Interviewer: What is the target?

Designer: Deoxyuridine 5'-triphosphate nucleotidohydrolase, which hydrolyzes dUTP and helps keep uracil out of DNA. The site spans a short helix and neighboring strands and loops. All structures and binding outcomes here are computed predictions, with no assay behind them.

Interviewer: The target sequence is: MADQDLQNLRPATQTVQKRPSTSDLQTNDAKKLKTPIDNGAVSETTVPLQIKKLVANARLPTRGSAAAAGWDLCSAEDTVIEAGQRKLVSTGLAMAIPGGCYGRVAPRSGLAVKHGINTGAGVIDADYRGEVKVVLFNFGDQKFEIKEGDRIAQLILERIYVPELQEVEVLEESVRGAGGFGSTGN

The starting minibinder is: DEEYEELARTPEGRRQLAAVSFRHLERNIRRQAERAGNRLTEEQFERLRQMARRMLAVLAVNGGLPPEELAEFERAIRELIEELRNQ

Here is the predicted structure of the unmutated complex.
């Protein structure tokens, strides 16, 4: 698997040729209009991402464009990640992820492609109020230097559905499975 | 940086990012072996392949490694490099 996937690595040039990013703008910005006053209709689109700086030099998360999937997270420190090592890097931020979501810490794709820098610890729960730290791993063969203010990861808010569990003895067949002509029916 | 943003948005793009990350790891390990004047044994190659499979599975889905898996990767990589220096 990995060997075959490695041989398809030409994404940078192909990605540059396909930059039609404007189609994503129409929904998110409309939902971010003015803070709602309606106490009964709070949704993920009307609840802000509250941020607290824990140190004076922390940088607020920023979006690269209105269509960007997430916010850039910045380092609050100067540090170095040696080749083959991981390091926990401070952002100096705490946040209140809106209910019904979690925060995913994802790599900046350019750092992964150019320098082999990836992220770990991808989930921030909605009730977490500690400092957000980014675990970075240097898969590359050279040390990677980080300066205060450098963008080291991105934060993506993802909706989750957390229903109540219900144990059943029998599962209802799906339309496809209930047709009697699908798979084995196991 | 902007030219790569689309890769992180799809499962396929995240799979490509995972493959790139493994390429960097493989280059690092081979470079360490060359510096030590050694070659990887078949057992060491298999350990590297197992790391590649786990890396691809976890990185492609999540875009990052859980903390406990990241610590295991760091330990496994460190041990392999130390073995290459001492054999």
């Amino acid at each position: 698997m990995a060997d075959q996937d490695l041989q398809n690595l030409r994404p940078a040039t192909q990605t540059v040729q396909k930059r039609p990013s404007t189609s994503d703008l129409q929904t998110n910005d409309a939902k971010k209009l003015k803070t709602p006053i309606d106490n009964g209709a709070v949704s993920e689109t009307t609840v802000p991402l509250q941020i607290k700086k824990l140190v004076a030099n922390a940088r607020l998360p920023t979006r690269g464009s209105a269509a960007a999937a997430g916010w850039d997270l910045c380092s609050a420190e100067d540090t170095v990640i040696e080749a083959g090592q991981r390091k926990l890097v401070s952002t100096g931020l705490a946040m209140a992820i809106p209910g019904g979501c979690y925060g995913r810490v994802a790599p900046r794709s350019g750092l992964a492609v150019k320098h082999g820098i990836n992220t770990g610890a991808g989930v921030i729960d909605a009730d977490y109020r500690g400092e957000v730290k980014v675990v970075l791993f240097n898969f590359g063969d050279q040390k990677f230097e980080i300066k205060e203010g450098d963008r080291i990861a991105q934060l993506i808010l993802e909706r989750i559905y957390v229903p109540e569990l219900q144990e059943v003895e029998v599962l209802e067949e799906s339309v496809r499975g209930a047709g009697g002509f699908g798979s084995t029916g196991n | 940086d902007e030219e790569y943003e689309e890769l992180a948005r799809t499962p396929e793009g995240r799979r490509q990012l995972a493959a790139v990350s493994f390429r960097h790891l493989e280059r690092n390990i081979r470079r360490q072996a060359e510096r030590a004047g050694n070659r990887l044994t078949e057992e060491q190659f298999e350990r590297l392949r197992q790391m590649a499979r786990r890396m691809l599975a976890v990185l492609a889905v999540n875009g990052g490694l859980p903390p406990e898996e990241l610590a295991e990767f760091e330990r496994a990589i460190r041990e392999l490099i130390e073995e290459l220096r001492n054999q």

How do they meet?

Designer: Binder helices 1 and 2 lie against the target's S109 to G116 stretch, and helix 2 also reaches its F139 to D141 loop. Binder helix 4 covers target R86, V135 and F137.

Interviewer: The first variant has E68D and E72R, in helix 4, where neither glutamate steadily touches the target. How does it rank against the start?

Designer: Below it in predicted binding, with no reliable pose. The contacts don't explain why, and the start remains the baseline.

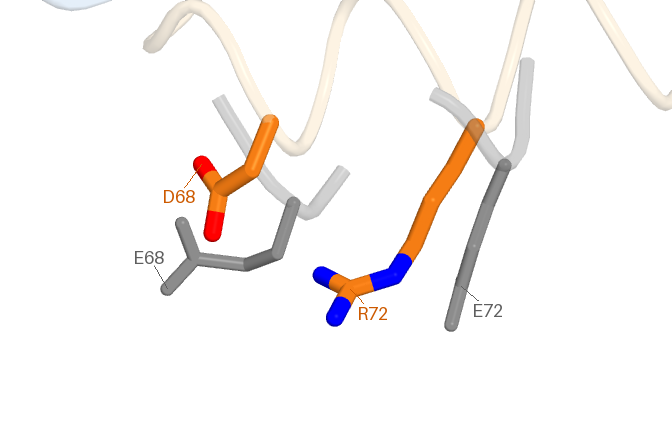
E68D and E72R, with no target residue near enough to draw; close-ups show old side chains gray, new ones orange and target residues blue. In every panel, a dashed line is a polar contact in that particular model; a bond that most other predictions lack is treated as absent in the text.

Interviewer: Take A52G in helix 3, with A71E and E72R. Only A71 touches the target, grazing R86. Do they help or hurt?

Designer: They help greatly in the prediction and become the baseline. E71 still only grazes R86, but the pose shifts: binder L7, A8 and F73 gain contact with target S109, P107 and F139 respectively, while binder L70 leaves R86. The reseating may explain the gain, though no single mutation can be credited.

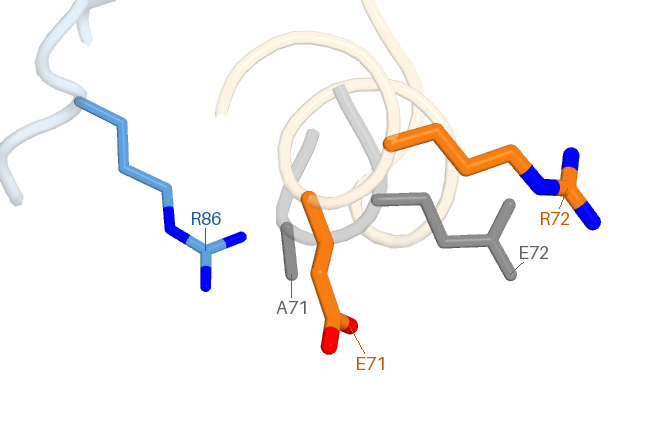
A71E and E72R, with target R86.

Interviewer: Now A8W and L70M. In helix 1, A8 rests on target P107; in helix 4, L70 rests on V135 and F137. Is binding preserved, improved or reduced?

Designer: Predicted binding is much improved, and both carry forward into a new baseline. The pose shifts again. W8 covers target A106, P107 and I156, with a backbone hydrogen bond to S109, while M70 adds R86 and L136. A broad ring and a flexible nonpolar chain probably fill these surfaces better.

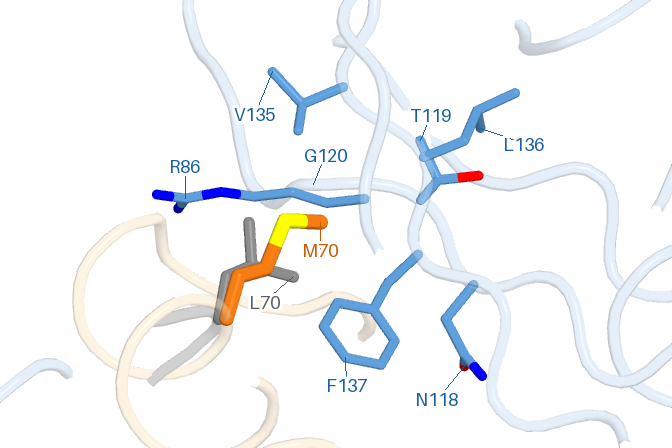
L70M, with target R86, V135, L136 and F137.

Interviewer: Would I regret ordering V20I, S21N and M70L? In helix 2, V20 sits on target V113 and S21 hydrogen-bonds to N118; M70 spans R86 and V135 to F137.

Designer: Probably; predicted binding gets far worse, and no dependable pose emerges. Three interface residues change together, so the cause is unclear.

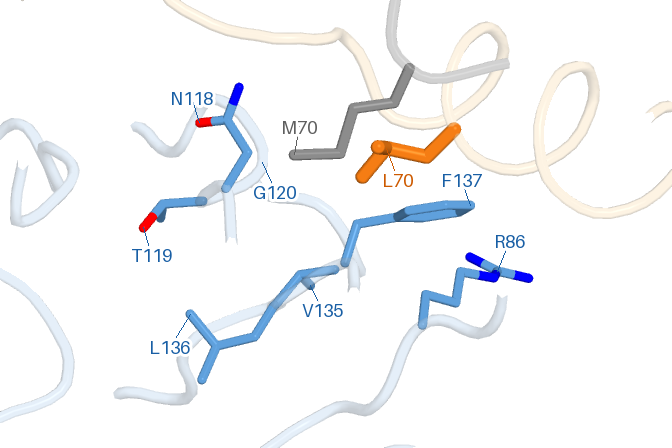
M70L, with target R86, V135, L136 and F137.

Interviewer: Where do just V20I and M70L rank, changing those same V113 and strand contacts but keeping the serine?

Designer: Far below the baseline in the prediction, again without a trustworthy pose. The drop therefore doesn't require S21N.

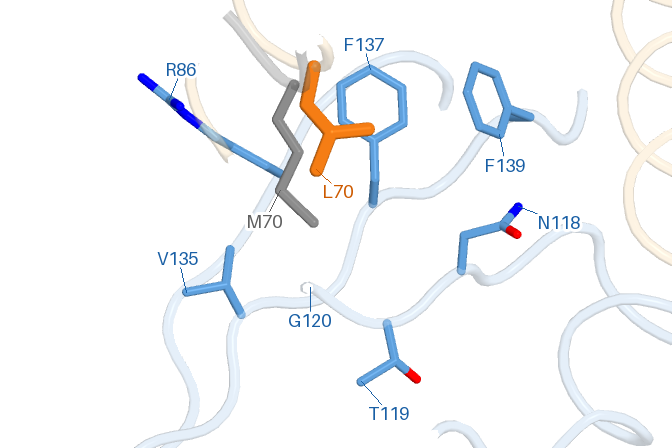
M70L, with target R86, V135 and F137.

Interviewer: Does pairing M70L, on the strands, with E68D, which has no steady partner, help or hurt?

Designer: It's predicted to hurt badly. L70 keeps target V135 and F137 but loses R86 and L136. The pose moves, and binder E5 and W8 lose hydrogen bonds to target S109. Branched leucine may lack methionine's reach.

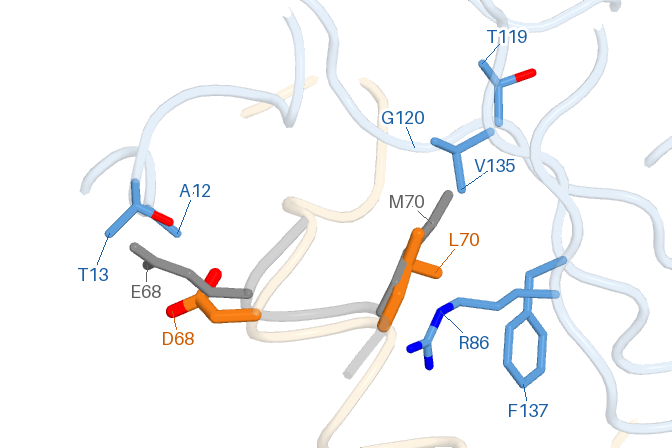
M70L and E68D, with target R86, V135 and F137.

Interviewer: And V20I, E68D and M70L together, altering the V113 and strand contacts: is binding preserved?

Designer: It's predicted to be reduced, though less severely. I20 stays on target V113, D68 has no steady contact, and L70 again misses R86 and L136. That fits a preference for methionine, but the contacts don't explain the milder loss.

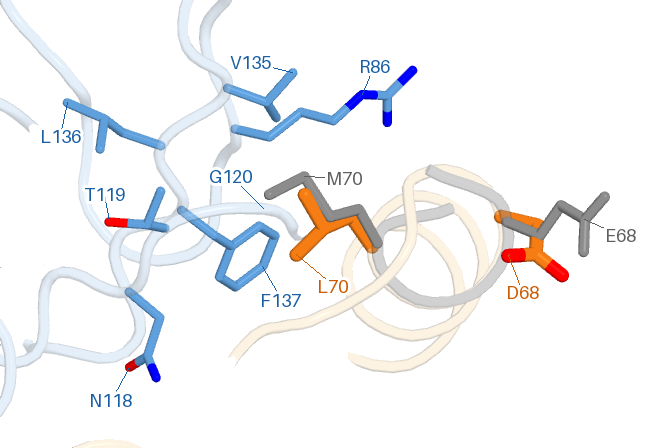
M70L and E68D, with target R86, V135, L136 and F137.

Interviewer: Binder F73 and I77, in helix 4, both lie against target F137 and F139. Would I regret F73L with I77Y?

Designer: Probably; the computed binding is much worse. In a shifted pose, L73 only brushes F139 and Y77 moves to G84. The target's two phenylalanines seem to lose their nonpolar cover.

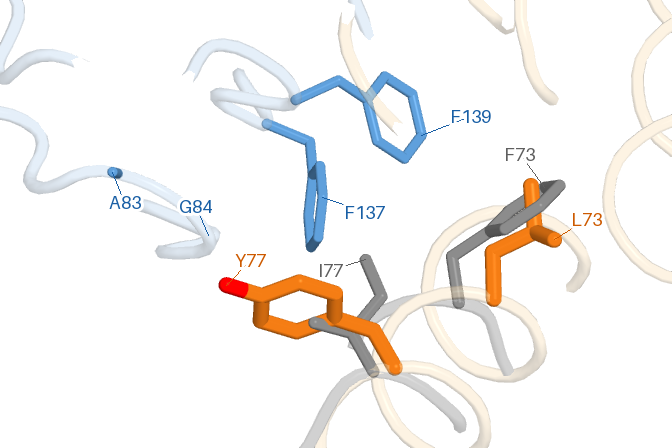
F73L and I77Y, with target G84, F137 and F139.

Interviewer: How does R27H with F73V rank? R27, in helix 2, salt-bridges target D141, and F73 meets both phenylalanines.

Designer: Far below the baseline, as modelled. H27 hydrogen-bonds to D141 without the salt bridge, and V73 keeps only F139. Binder L65 also loses its backbone bond to target T119. Lost charge and lost bulk could both matter.

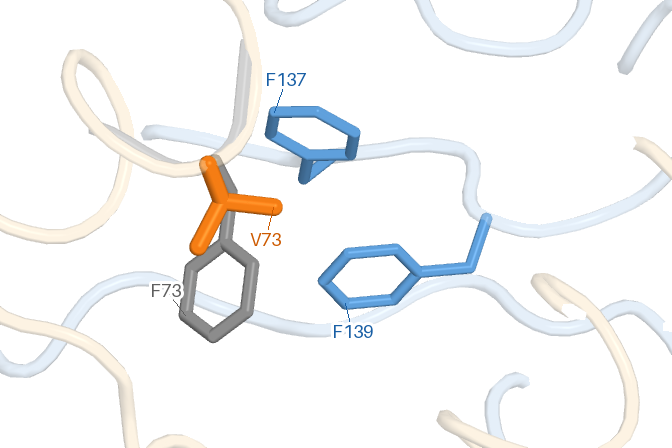
F73V, with target F137 and F139.

Interviewer: Do V20Y and S21Q help or hurt, replacing the valine on target V113 and the serine bonded to N118?

Designer: They hurt predicted binding greatly. Y20 stays on V113, while Q21 touches target A112, G116, N118 and F139 and bonds to the I117 backbone instead. Yet binder H24 loses F139, and L65 loses F137. Larger side chains may add contacts while displacing their neighbors.

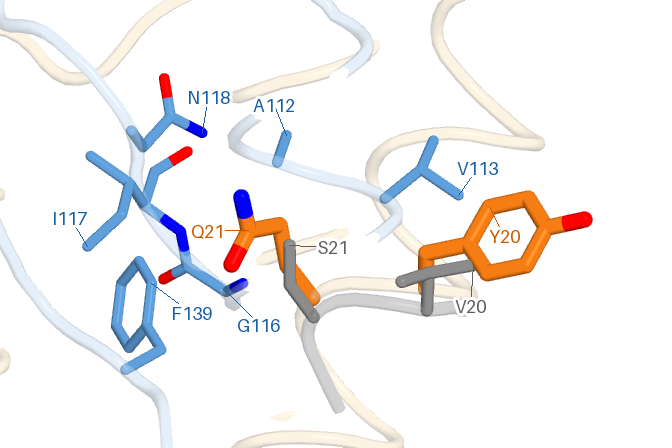
V20Y and S21Q, with target V113, I117, N118 and F139.

Interviewer: In helix 2, L17 leans on target S109 and R31 salt-bridges D141. What happens to binding with L17K and R31K?

Designer: The prediction is sharply reduced, and the pose is uncertain. K31 keeps its charge, so I suspect the charge introduced at nonpolar position 17, but neither is tested alone.

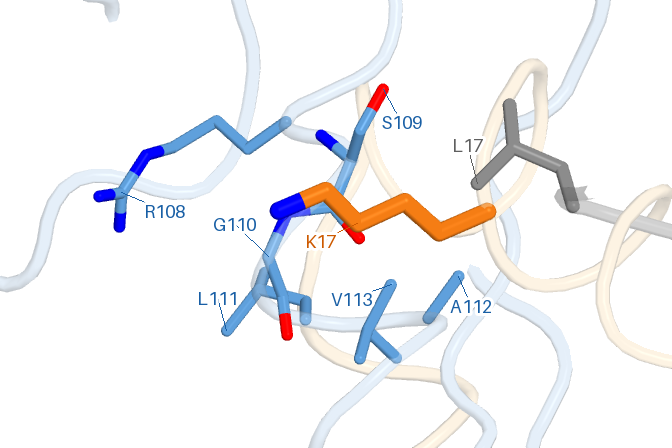
L17K, with target R108 through V113.

Interviewer: Would I regret S21N, M55L and E68D? S21 bonds to target N118, M55 in helix 3 touches F139, and E68 has no steady contact.

Designer: Probably; binding is expected to be far worse. L55 keeps F139 and D68 stays unengaged, but N21 trades the N118 bond for contact with F139. As with glutamine, an amide may be too large for serine's place.

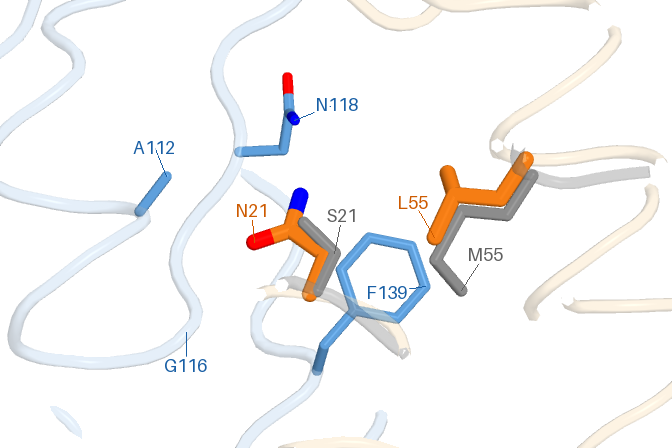
S21N and M55L, with target N118 and F139.

Interviewer: Where do Y4D, R54Y and E74R rank? Y4, in helix 1, covers target G110, V113 and K114. R54, in helix 3, has no steady partner. E74, in helix 4, salt-bridges R86 and touches F137.

Designer: Far below the baseline in predicted binding, with no convincing pose. Removing the ring and placing a positive charge beside target R86 are both plausible causes.

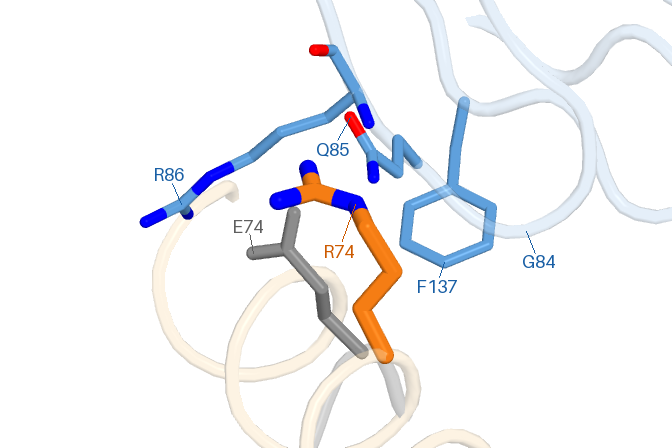
E74R, with target G84, Q85, R86 and F137.

Interviewer: Do E74M and I77V help or hurt? They replace that R86 salt bridge and the isoleucine on target F137 and F139.

Designer: They hurt a lot in the prediction. The pose shifts and M74 meets both phenylalanines, but V77 loses steady contact and binder R78 approaches the like-charged R86. Extra nonpolar contact apparently can't make up for those changes.

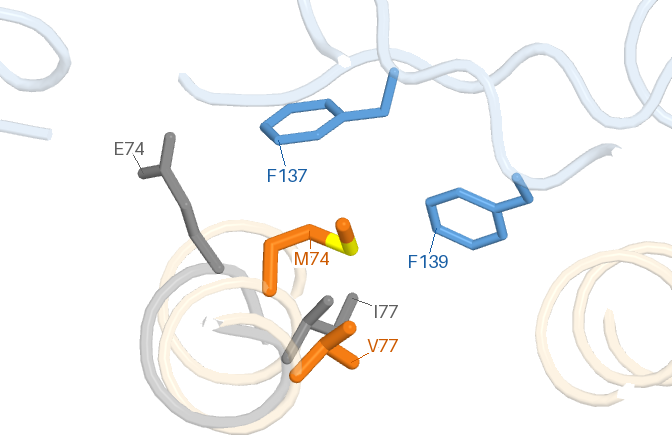
E74M and I77V, with target F137 and F139.

Interviewer: Is binding preserved with D1E, F73Y and I77K? The terminal D1 grazes target K114, and the other two cover the phenylalanines.

Designer: It's heavily reduced in the model. E1 gains a salt bridge to K114, but the pose shifts, Y73 loses steady contact and K77 only skims G84. A hydroxyl and a charge probably suit this nonpolar patch poorly.

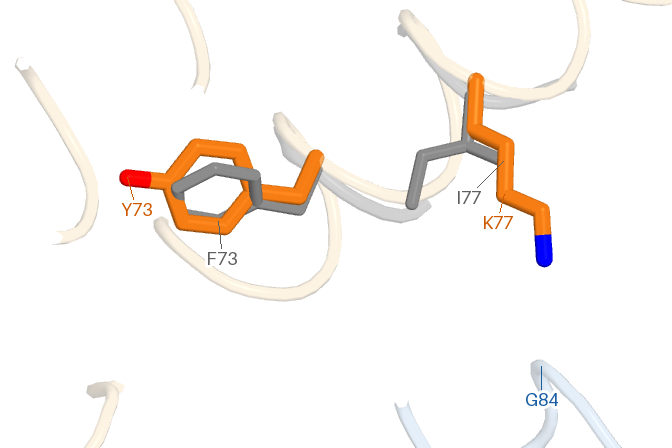
F73Y and I77K, with target G84.

Interviewer: Would I regret W8A with L17I? W8 covers target A106, P107 and I156 and bonds to S109, which L17 also touches.

Designer: Probably; predicted binding falls a long way. A8 keeps only P107, and I17 makes just glancing contact with S109, A112 and N118. Losing the ring and moving the branch point likely both loosen the fit.

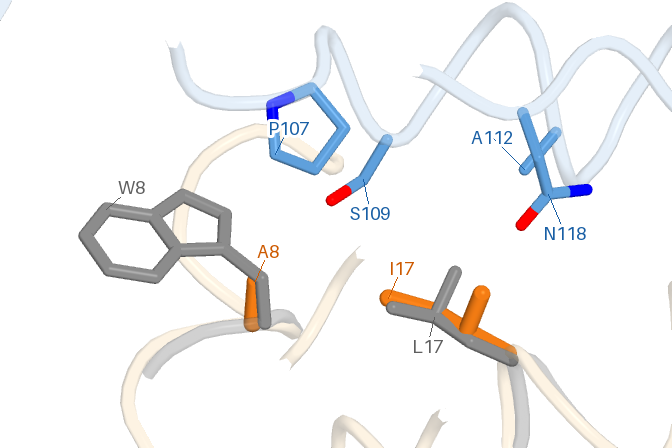
W8A and L17I, with target P107, S109, A112 and N118.

Interviewer: Which design is best overall?

Designer: The one carrying A8W, A52G, L70M, A71E and E72R. It's predicted to bind far better than the start, with a confidently modelled interface.

Its sequence is: DEEYEELWRTPEGRRQLAAVSFRHLERNIRRQAERAGNRLTEEQFERLRQMGRRMLAVLAVNGGLPPEEMERFERAIRELIEELRNQ

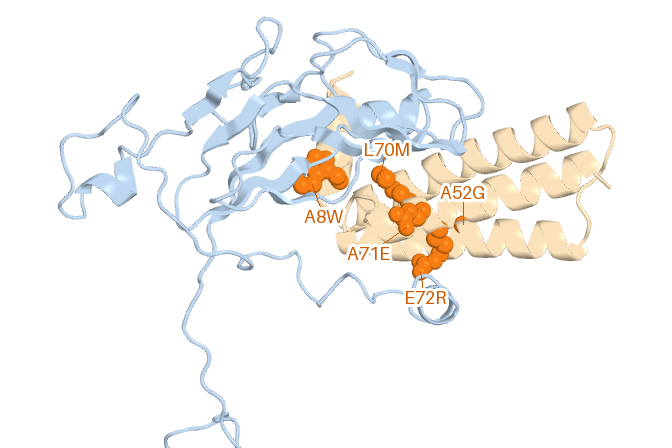
The final complex, target pale blue and binder pale orange, with side chains that differ from the start as orange spheres.

Interviewer: So what does this target want from a binder?

Designer: The predictions favor nonpolar cover for target F137 and F139, from binder F73 and I77, supported by L25, M55 and L65. They favor flexible M70 along the strands, large aromatic W8 over target P107, and Y4, L17 and V20 against the target's short helix.

The favored polar contacts are small S21 bonding to target N118, acidic E71 and E74 facing R86, and basic R27 and R31 facing D141. Binder H24 and L65 add hydrogen bonds to the target's backbone.

Since mutations always come in groups, each preference is an inference. The predictions argue against shrinking 8, enlarging 20 and 21, putting leucine at 70, removing the acid at 74, or making 17, 73 or 77 more polar or less able to reach the target.